User: The target is the CRISPR system Cms protein Csm2, from Bacillaceae.

Target sequence: MSNAVLKSDYLKNGYFDENMKPKKEIYIEWAQYIADEFAKQGVTRAALRRFYGQVKGLQPLLKNENLFMEHKHRLYPINPLANYQYNREENGLPYIFVQFFEKNLKEAEKSHLHFQAFIDHFQSIIAYFRGK

Starting minibinder: MSEEAKQAIIAQFQKELAEKGITDVKAEAQLFERVIRRYVAEHGDGSLTEEDLEAILDNLFVEAWREGYLPLFQ

The two are predicted to dock like this:
């Protein structure tokens, strides 16, 4: 039984600093934190790669702001998909997986630069991931 | 998965969803998975790995959601 939730300061003030530069935390501290929590809660490398593939596969359609505004709705099913995984009878993923996508997609849908920052963050999480 | 297989799965899912009177997200998710697993068991040649099936579940969920066939996730 998991009551785990993500820390309240995770993604505080979004991906970018006051000068609109990507925060170091999306590449390091936050990425390590998420990788560790996912491993602890039983998120598998295979599940991470499947969801990363869903997100990464949209990149050609979201590669500049005009395309992003046209196609950003293609991000919308990812939250329901994470919810589906949490609600499965067996092999379900933990609630923090749902929270992760809720918080990140709220940021990623803002602009093509936010989407790119999400990709960088997700890729960094996979790089630090030590789970099975 | 062929387009015919996807359409058959969705049609069966929608039929059972209505027949069973499902009103909660967990039950809808479980039905969706069970219909897919049953179809694969009945029509497959047994060559699919569990990893293959997980990819099928994810991809078919996204397609069904996009078409509005998963009302409690919409």
């Amino acid at each position: 039984m998991s009551n785990a939730v993500l820390k309240s300061d995770y993604l505080k003030n979004g991906y970018f600093d006051e000068n609109m530069k990507p925060k170091k935390e999306i590449y390091i501290e936050w990425a390590q934190y998420i990788a560790d929590e996912f491993a602890k809660q039983g998120v598998t490398r295979a599940a991470l790669r499947r969801f990363y593939g869903q997100v990464k596969g949209l990149q050609p359609l979201l590669k500049n702001e005009n395309l992003f505004m046209e196609h950003k709705h293609r991000l919308y099913p990812i939250n329901p998909l994470a919810n589906y995984q949490y609600n499965r009878e067996e092999n379900g993923l933990p609630y923090i997986f749902v929270q992760f996508f809720e918080k990140n997609l709220k940021e990623a849908e803002k602009s093509h630069l936010h989407f790119q920052a999400f990709i960088d963050h997700f890729q960094s999480i996979i790089a630090y991931f030590r789970g099975k | 998965m062929s387009e015919e297989a996807k359409q058959a799965i969705i049609a069966q899912f929608q039929k059972e969803l209505a027949e069973k009177g499902i009103t909660d997200v967990k039950a809808e998710a479980q039905l969706f998975e069970r219909v897919i697993r049953r179809y694969v068991a009945e029509h497959g040649d047994g060559s699919l790995t569990e990893e293959d099936l997980e990819a099928i579940l994810d991809n078919l969920f996204v397609e069904a959601w996009r078409e509005g066939y998963l009302p409690l996730f919409q």

Model: Every structure and binding effect described here is a computational prediction, not a measurement.

User: The first step is E51→D/R66→E. Binder E51 has no steady target contact, and R66 sits near target R74. Would binding be unaffected?

Model: No, predicted binding rises, and this variant becomes the template for further mutations. D51 grazes target A46, and E66 rests against target P77. Relieving repulsion between the two arginines is a plausible reason, though D51 may also contribute.

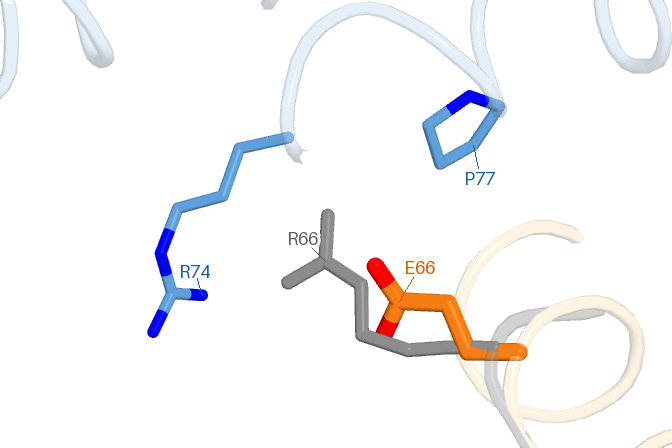
R66→E with target R74 and P77, showing the old side chain in gray, the new in orange and target residues in blue. Here and below, any dashes link polar atoms that lie close in one sampled model; the text counts only contacts that most of the models share.

User: In K6→M/K20→L/W65→Y, neither lysine has a steady target contact, while W65 lies against target Y76, P77 and P80. Stronger or weaker?

Model: Weaker, in the prediction, so the template stays. M6 and L20 remain off the interface. Y65 keeps both prolines but loses Y76, suggesting that the smaller ring covers this patch less well.

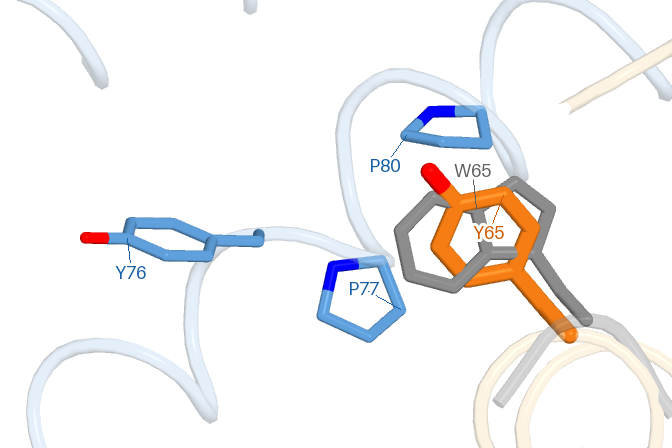
W65→Y with target Y76, P77 and P80.

User: Is Q30→D/E33→H/L48→E bad news for binding? Q30 touches target E89, E33 forms a salt bridge with target R88, and loop residue L48 has no steady partner.

Model: Yes, predicted binding suffers badly. D30 hydrogen-bonds to E89's backbone but brings like charges together, while H33 trades the salt bridge for packing and a hydrogen bond with R88. Binder A29 also loses target N87, and binder W65 loses target Y76. Poorer charge matching probably contributes.

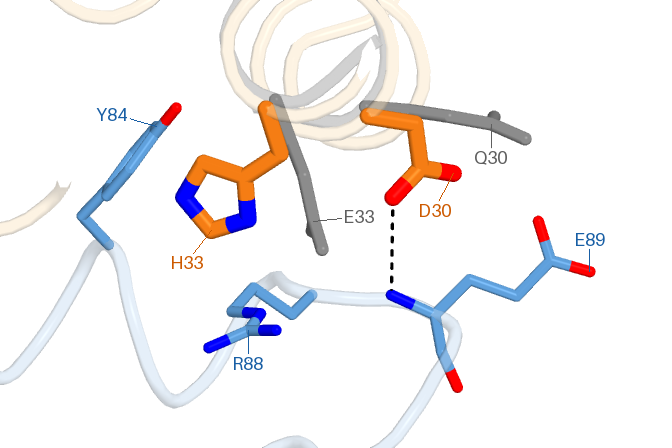
E33→H and Q30→D with target Y84, R88 and E89.

User: Assume D58→Q/F61→L, in helix 3. On the target, D58 pairs with R50, touches L81 and hydrogen-bonds to Q85, while F61 nestles against P80, L81 and Y84. Is binding predicted to drop?

Model: Yes, sharply, and the binder cannot be placed reliably. Losing the charge, the aromatic ring or both could be responsible.

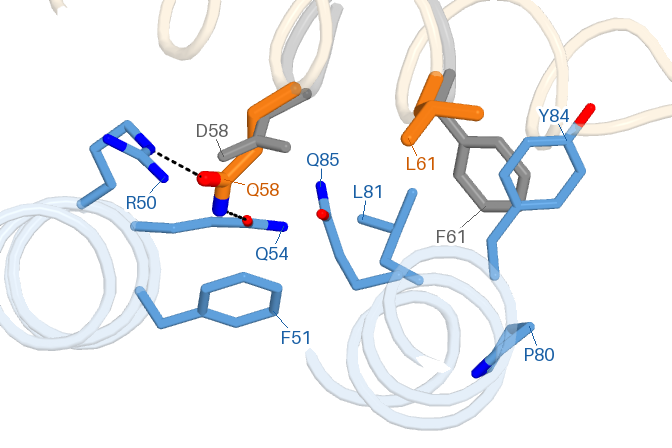
D58→Q/F61→L with target residues including R50, L81, Y84 and Q85.

User: Is the binder worse than the template after K26→R/F61→H? K26 leans on target N87, and F61 covers target P80, L81 and Y84.

Model: Yes, it is expected to bind far worse, with no dependable bound arrangement. Histidine may be too polar for that patch, although its effect is not isolated.

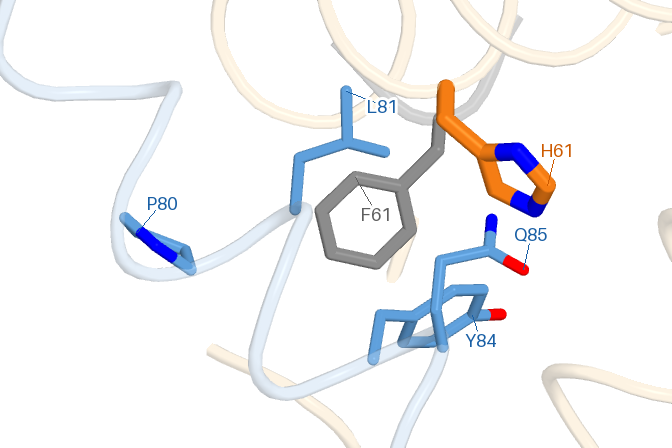
F61→H with target P80, L81, Y84 and Q85.

User: Does E33→R/L57→K weaken the interaction? E33 pairs with target R88, and L57 just brushes target Y84 and R88.

Model: Yes, the modelled interaction weakens greatly, leaving the new contacts uncertain. Both mutations put positive charge near R88, which would likely repel them.

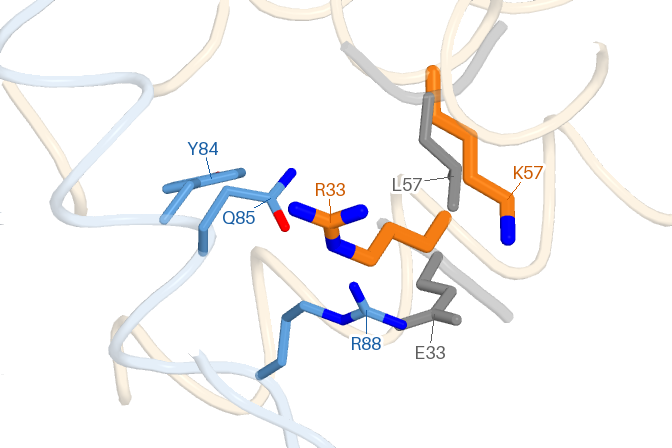
E33→R/L57→K with target Y84, Q85 and R88.

User: Would Q30→R/E33→D/L72→G leave binding unaffected? Q30 meets target E89, E33 bridges to target R88, and loop residue L72 makes no lasting target contact.

Model: No, computed binding rises, making this the new template. R30 forms a salt bridge with E89, D33 preserves the one with R88, and binder K26 gains a hydrogen bond to target N87. The added charge pair is a likely reason, but no mutation can be credited alone.

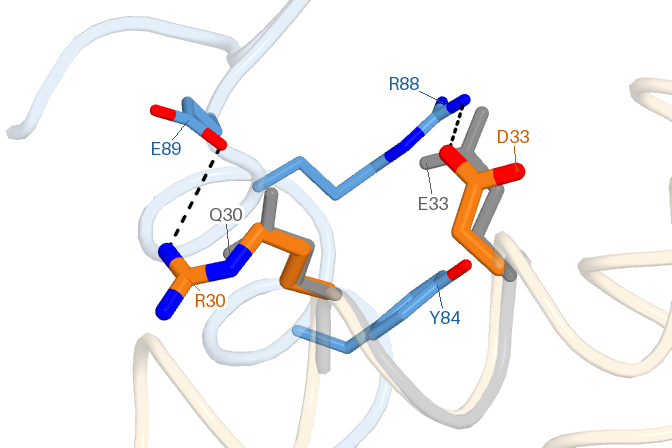
E33→D and Q30→R with target Y84, R88 and E89.

User: Stronger or weaker with E54→Y/V62→R? E54 forms salt bridges with target R50 and R88, and V62 sits against target P77.

Model: Much weaker, as modelled. Y54 lies against both arginines and hydrogen-bonds to target N91, while R62 keeps P77 and hydrogen-bonds to target Q54. These gains apparently cannot repay the loss of two salt bridges and of binder W65's contact with target Y76.

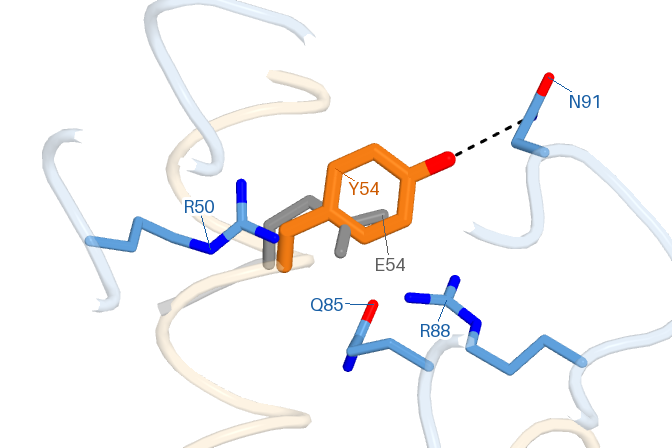
E54→Y with target R50, Q85, R88 and N91.

User: Does A29→M/D33→H/L57→G spell trouble? On the target, A29 touches Y84 and N87, D33 pairs with R88, and L57 skims Y84 and R88.

Model: Yes, predicted binding suffers heavily. M29 keeps only Y84, H33 merely grazes Y84 and R88, and G57 loses touch. Binder K26's hydrogen bond to N87 also disappears. The missing salt bridge is again a suspect.

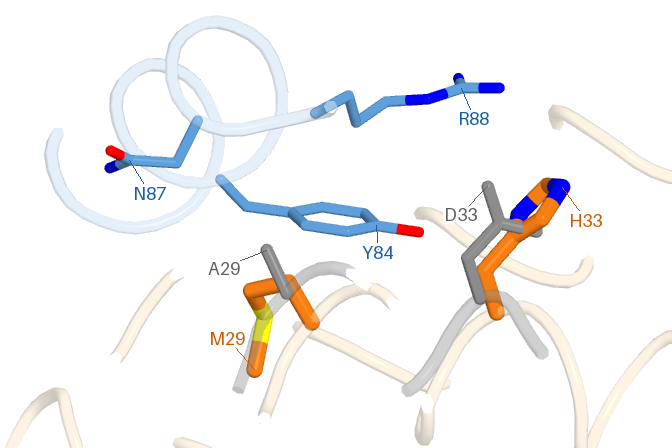
A29→M and D33→H with target Y84, N87 and R88.

User: Suppose V25→L/K26→H is introduced. Both old residues contact target N87, with K26 hydrogen-bonding to it. Does binding drop?

Model: Yes, it is predicted to drop. L25 only brushes target N83 and N87, while H26 stays against N87 and bonds to its backbone. The fit around N87 may be looser.

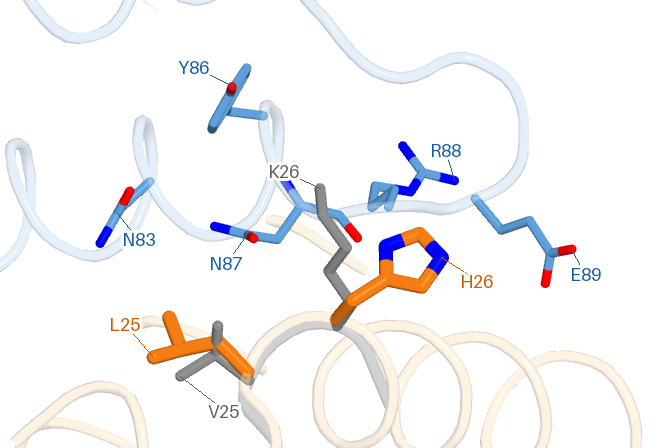
V25→L/K26→H with target residues including N83 and N87.

User: Does R37→I/E54→P make a worse binder than the template? R37 sits near the like-charged target R88, while E54 pairs with target R50 and R88.

Model: Yes, far worse by prediction, with no trustworthy placement. Proline removes the acid and may distort helix 3, probably outweighing any relief from repulsion.

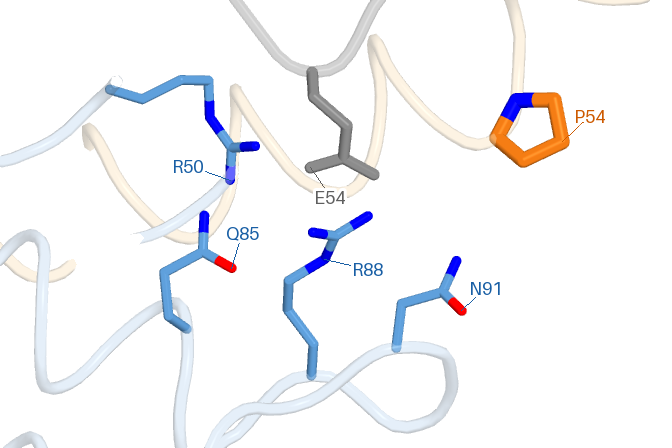
E54→P laid onto the earlier design's pose, with target R50, Q85, R88 and N91.

User: Does K26→V/L57→W weaken the interaction? K26 hydrogen-bonds to target N87, and L57 lightly touches target Y84 and R88.

Model: Yes, the computed interaction is much weaker, and no clear binding geometry emerges. Valine's side chain cannot make that hydrogen bond, and tryptophan may crowd the interface.

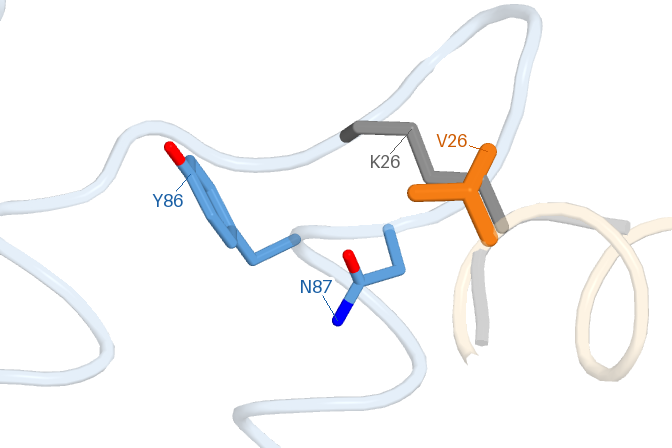
K26→V with target Y86 and N87.

User: Is it true that K26→M/R30→E/D33→A leaves binding unchanged? These residues engage target N87, E89 and R88, respectively.

Model: No, predicted binding falls steeply, and the complex is too uncertain to assign contacts. The likely cost is removing a hydrogen bond and two salt bridges while setting an acid beside E89.

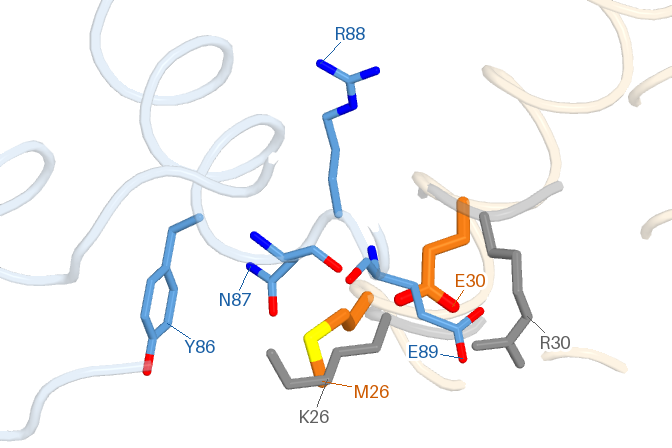
K26→M and R30→E laid onto the earlier design's pose, with target Y86, N87, R88 and E89.

User: Pick the word for E54→Y/F61→Y: stronger or weaker? E54 bridges target R50 and R88, and F61 rests on target P80, L81 and Y84.

Model: Far weaker, in the prediction, with no reliable placement. The earlier variant with Y54 can still be placed, so Y61's hydroxyl may add a penalty of its own in this largely nonpolar patch.

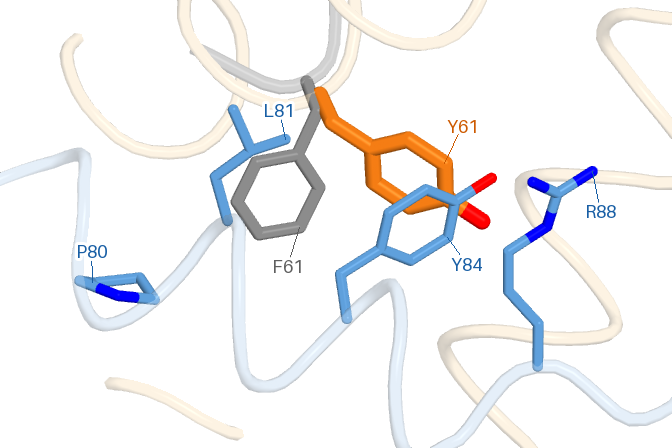
F61→Y laid onto the earlier design's pose, with target P80, L81, Y84 and R88.

User: Is I36→F bad news for binding? I36, in helix 2, has no steady target contact.

Model: No, predicted binding rises, and this becomes the template. F36 has no steady target contact either, so direct contacts don't explain the gain. Binder L57 now settles against target Y84, suggesting that the larger ring helps through the binder's internal packing.

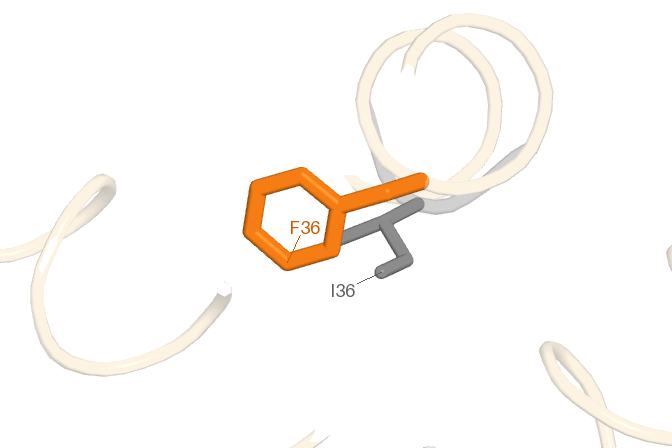
I36→F, with no target residue close enough to draw.

User: Assume A29→L/R30→H/W65→Y. On the target, A29 meets Y84 and N87, R30 pairs with E89, and W65 covers Y76, P77 and P80. Is a drop predicted?

Model: Yes, a large one, with no convincing bound structure. Leucine may crowd a tight spot, mostly neutral histidine is a poor salt-bridge partner, and tyrosine offers less surface. Their shares cannot be separated.

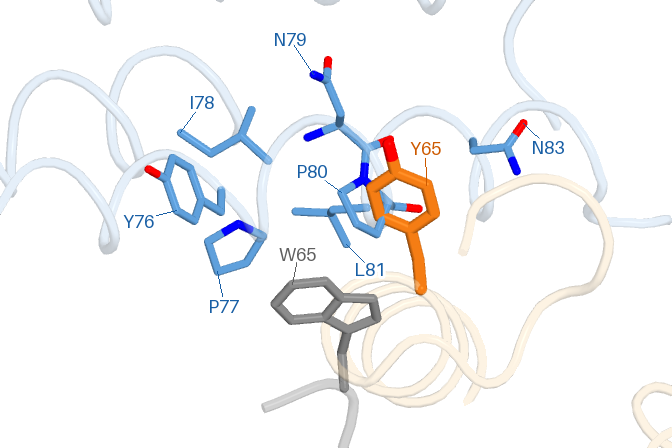
W65→Y laid onto the earlier design's pose, with target residues including Y76, P77 and P80.

User: Is W65→Y/F73→Y worse than the template? W65 spans target Y76, P77 and P80, while loop residue F73 lies against target N83 and Y84.

Model: Yes, it is expected to bind worse. Y73 keeps both contacts and hydrogen-bonds to target N87, and binder V62 gains target L81. However, binder K26 loses its bond to N87 and Y65 again misses Y76, which may outweigh those gains.

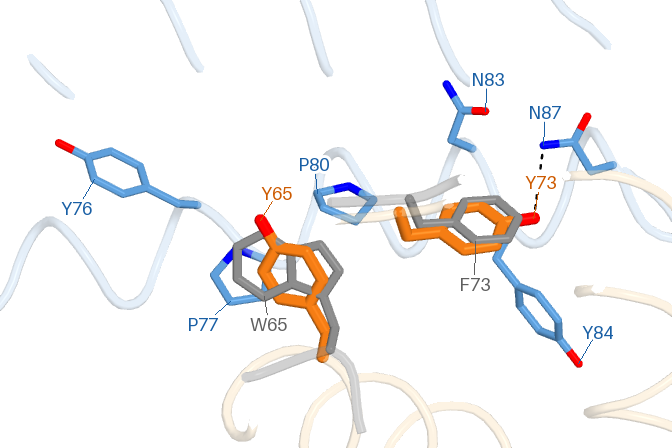
W65→Y/F73→Y with target Y76, P77, P80, N83, Y84 and N87.

User: Does R30→D/A64→G weaken the interaction? R30 has its salt bridge with target E89, and A64 has no steady target partner.

Model: Yes, the modelled interaction weakens greatly, and the binder's position becomes uncertain. D30 probably repels E89, and glycine may destabilize helix 3.

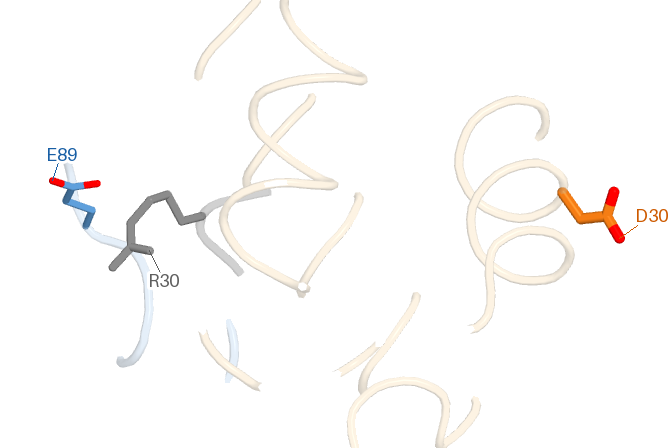
R30→D laid onto the earlier design's pose, with target E89.

User: Which design is best overall?

Model: The template carrying Q30→R/E33→D/I36→F/E51→D/R66→E/L72→G. It is predicted to bind far better than the start, with a confidently modelled interface.

Its sequence: MSEEAKQAIIAQFQKELAEKGITDVKAEARLFDRVFRRYVAEHGDGSLTEDDLEAILDNLFVEAWEEGYLPGFQ

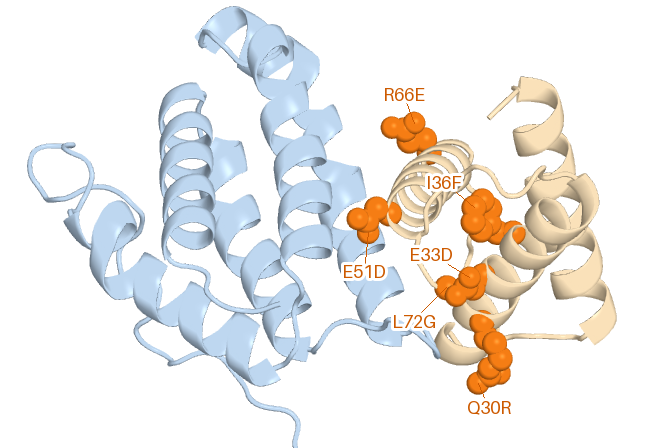
The whole final complex, with the target pale blue, the binder pale orange and side chains that differ from the start as orange spheres.

User: What does this target want from a binder?

Model: The predictions favor matched charges around an aromatic center. Binder acids D33, E54 and D58 meet target R50 and R88, while binder R30 pairs with target E89. Binder F32, F61, W65 and F73 cover the target surface formed by Y76, P77, P80, L81, N83 and Y84, helped by nonpolar binder L57 and V62. Around target N87, the favored binder residues are compact V25 and A29 and hydrogen-bonding K26. Binder F36, the only mutation tested alone, appears to help indirectly.

Since the other mutations come in groups, the warnings are inferences. The predictions disfavor an acid at binder position 30, losing the acids at 33, 54 or 58, replacing F61 or L57, shrinking W65, and putting proline or glycine into helix 3. They also suggest keeping positive charge away from target R74, and not trading salt bridges or aromatic coverage for extra hydrogen bonds.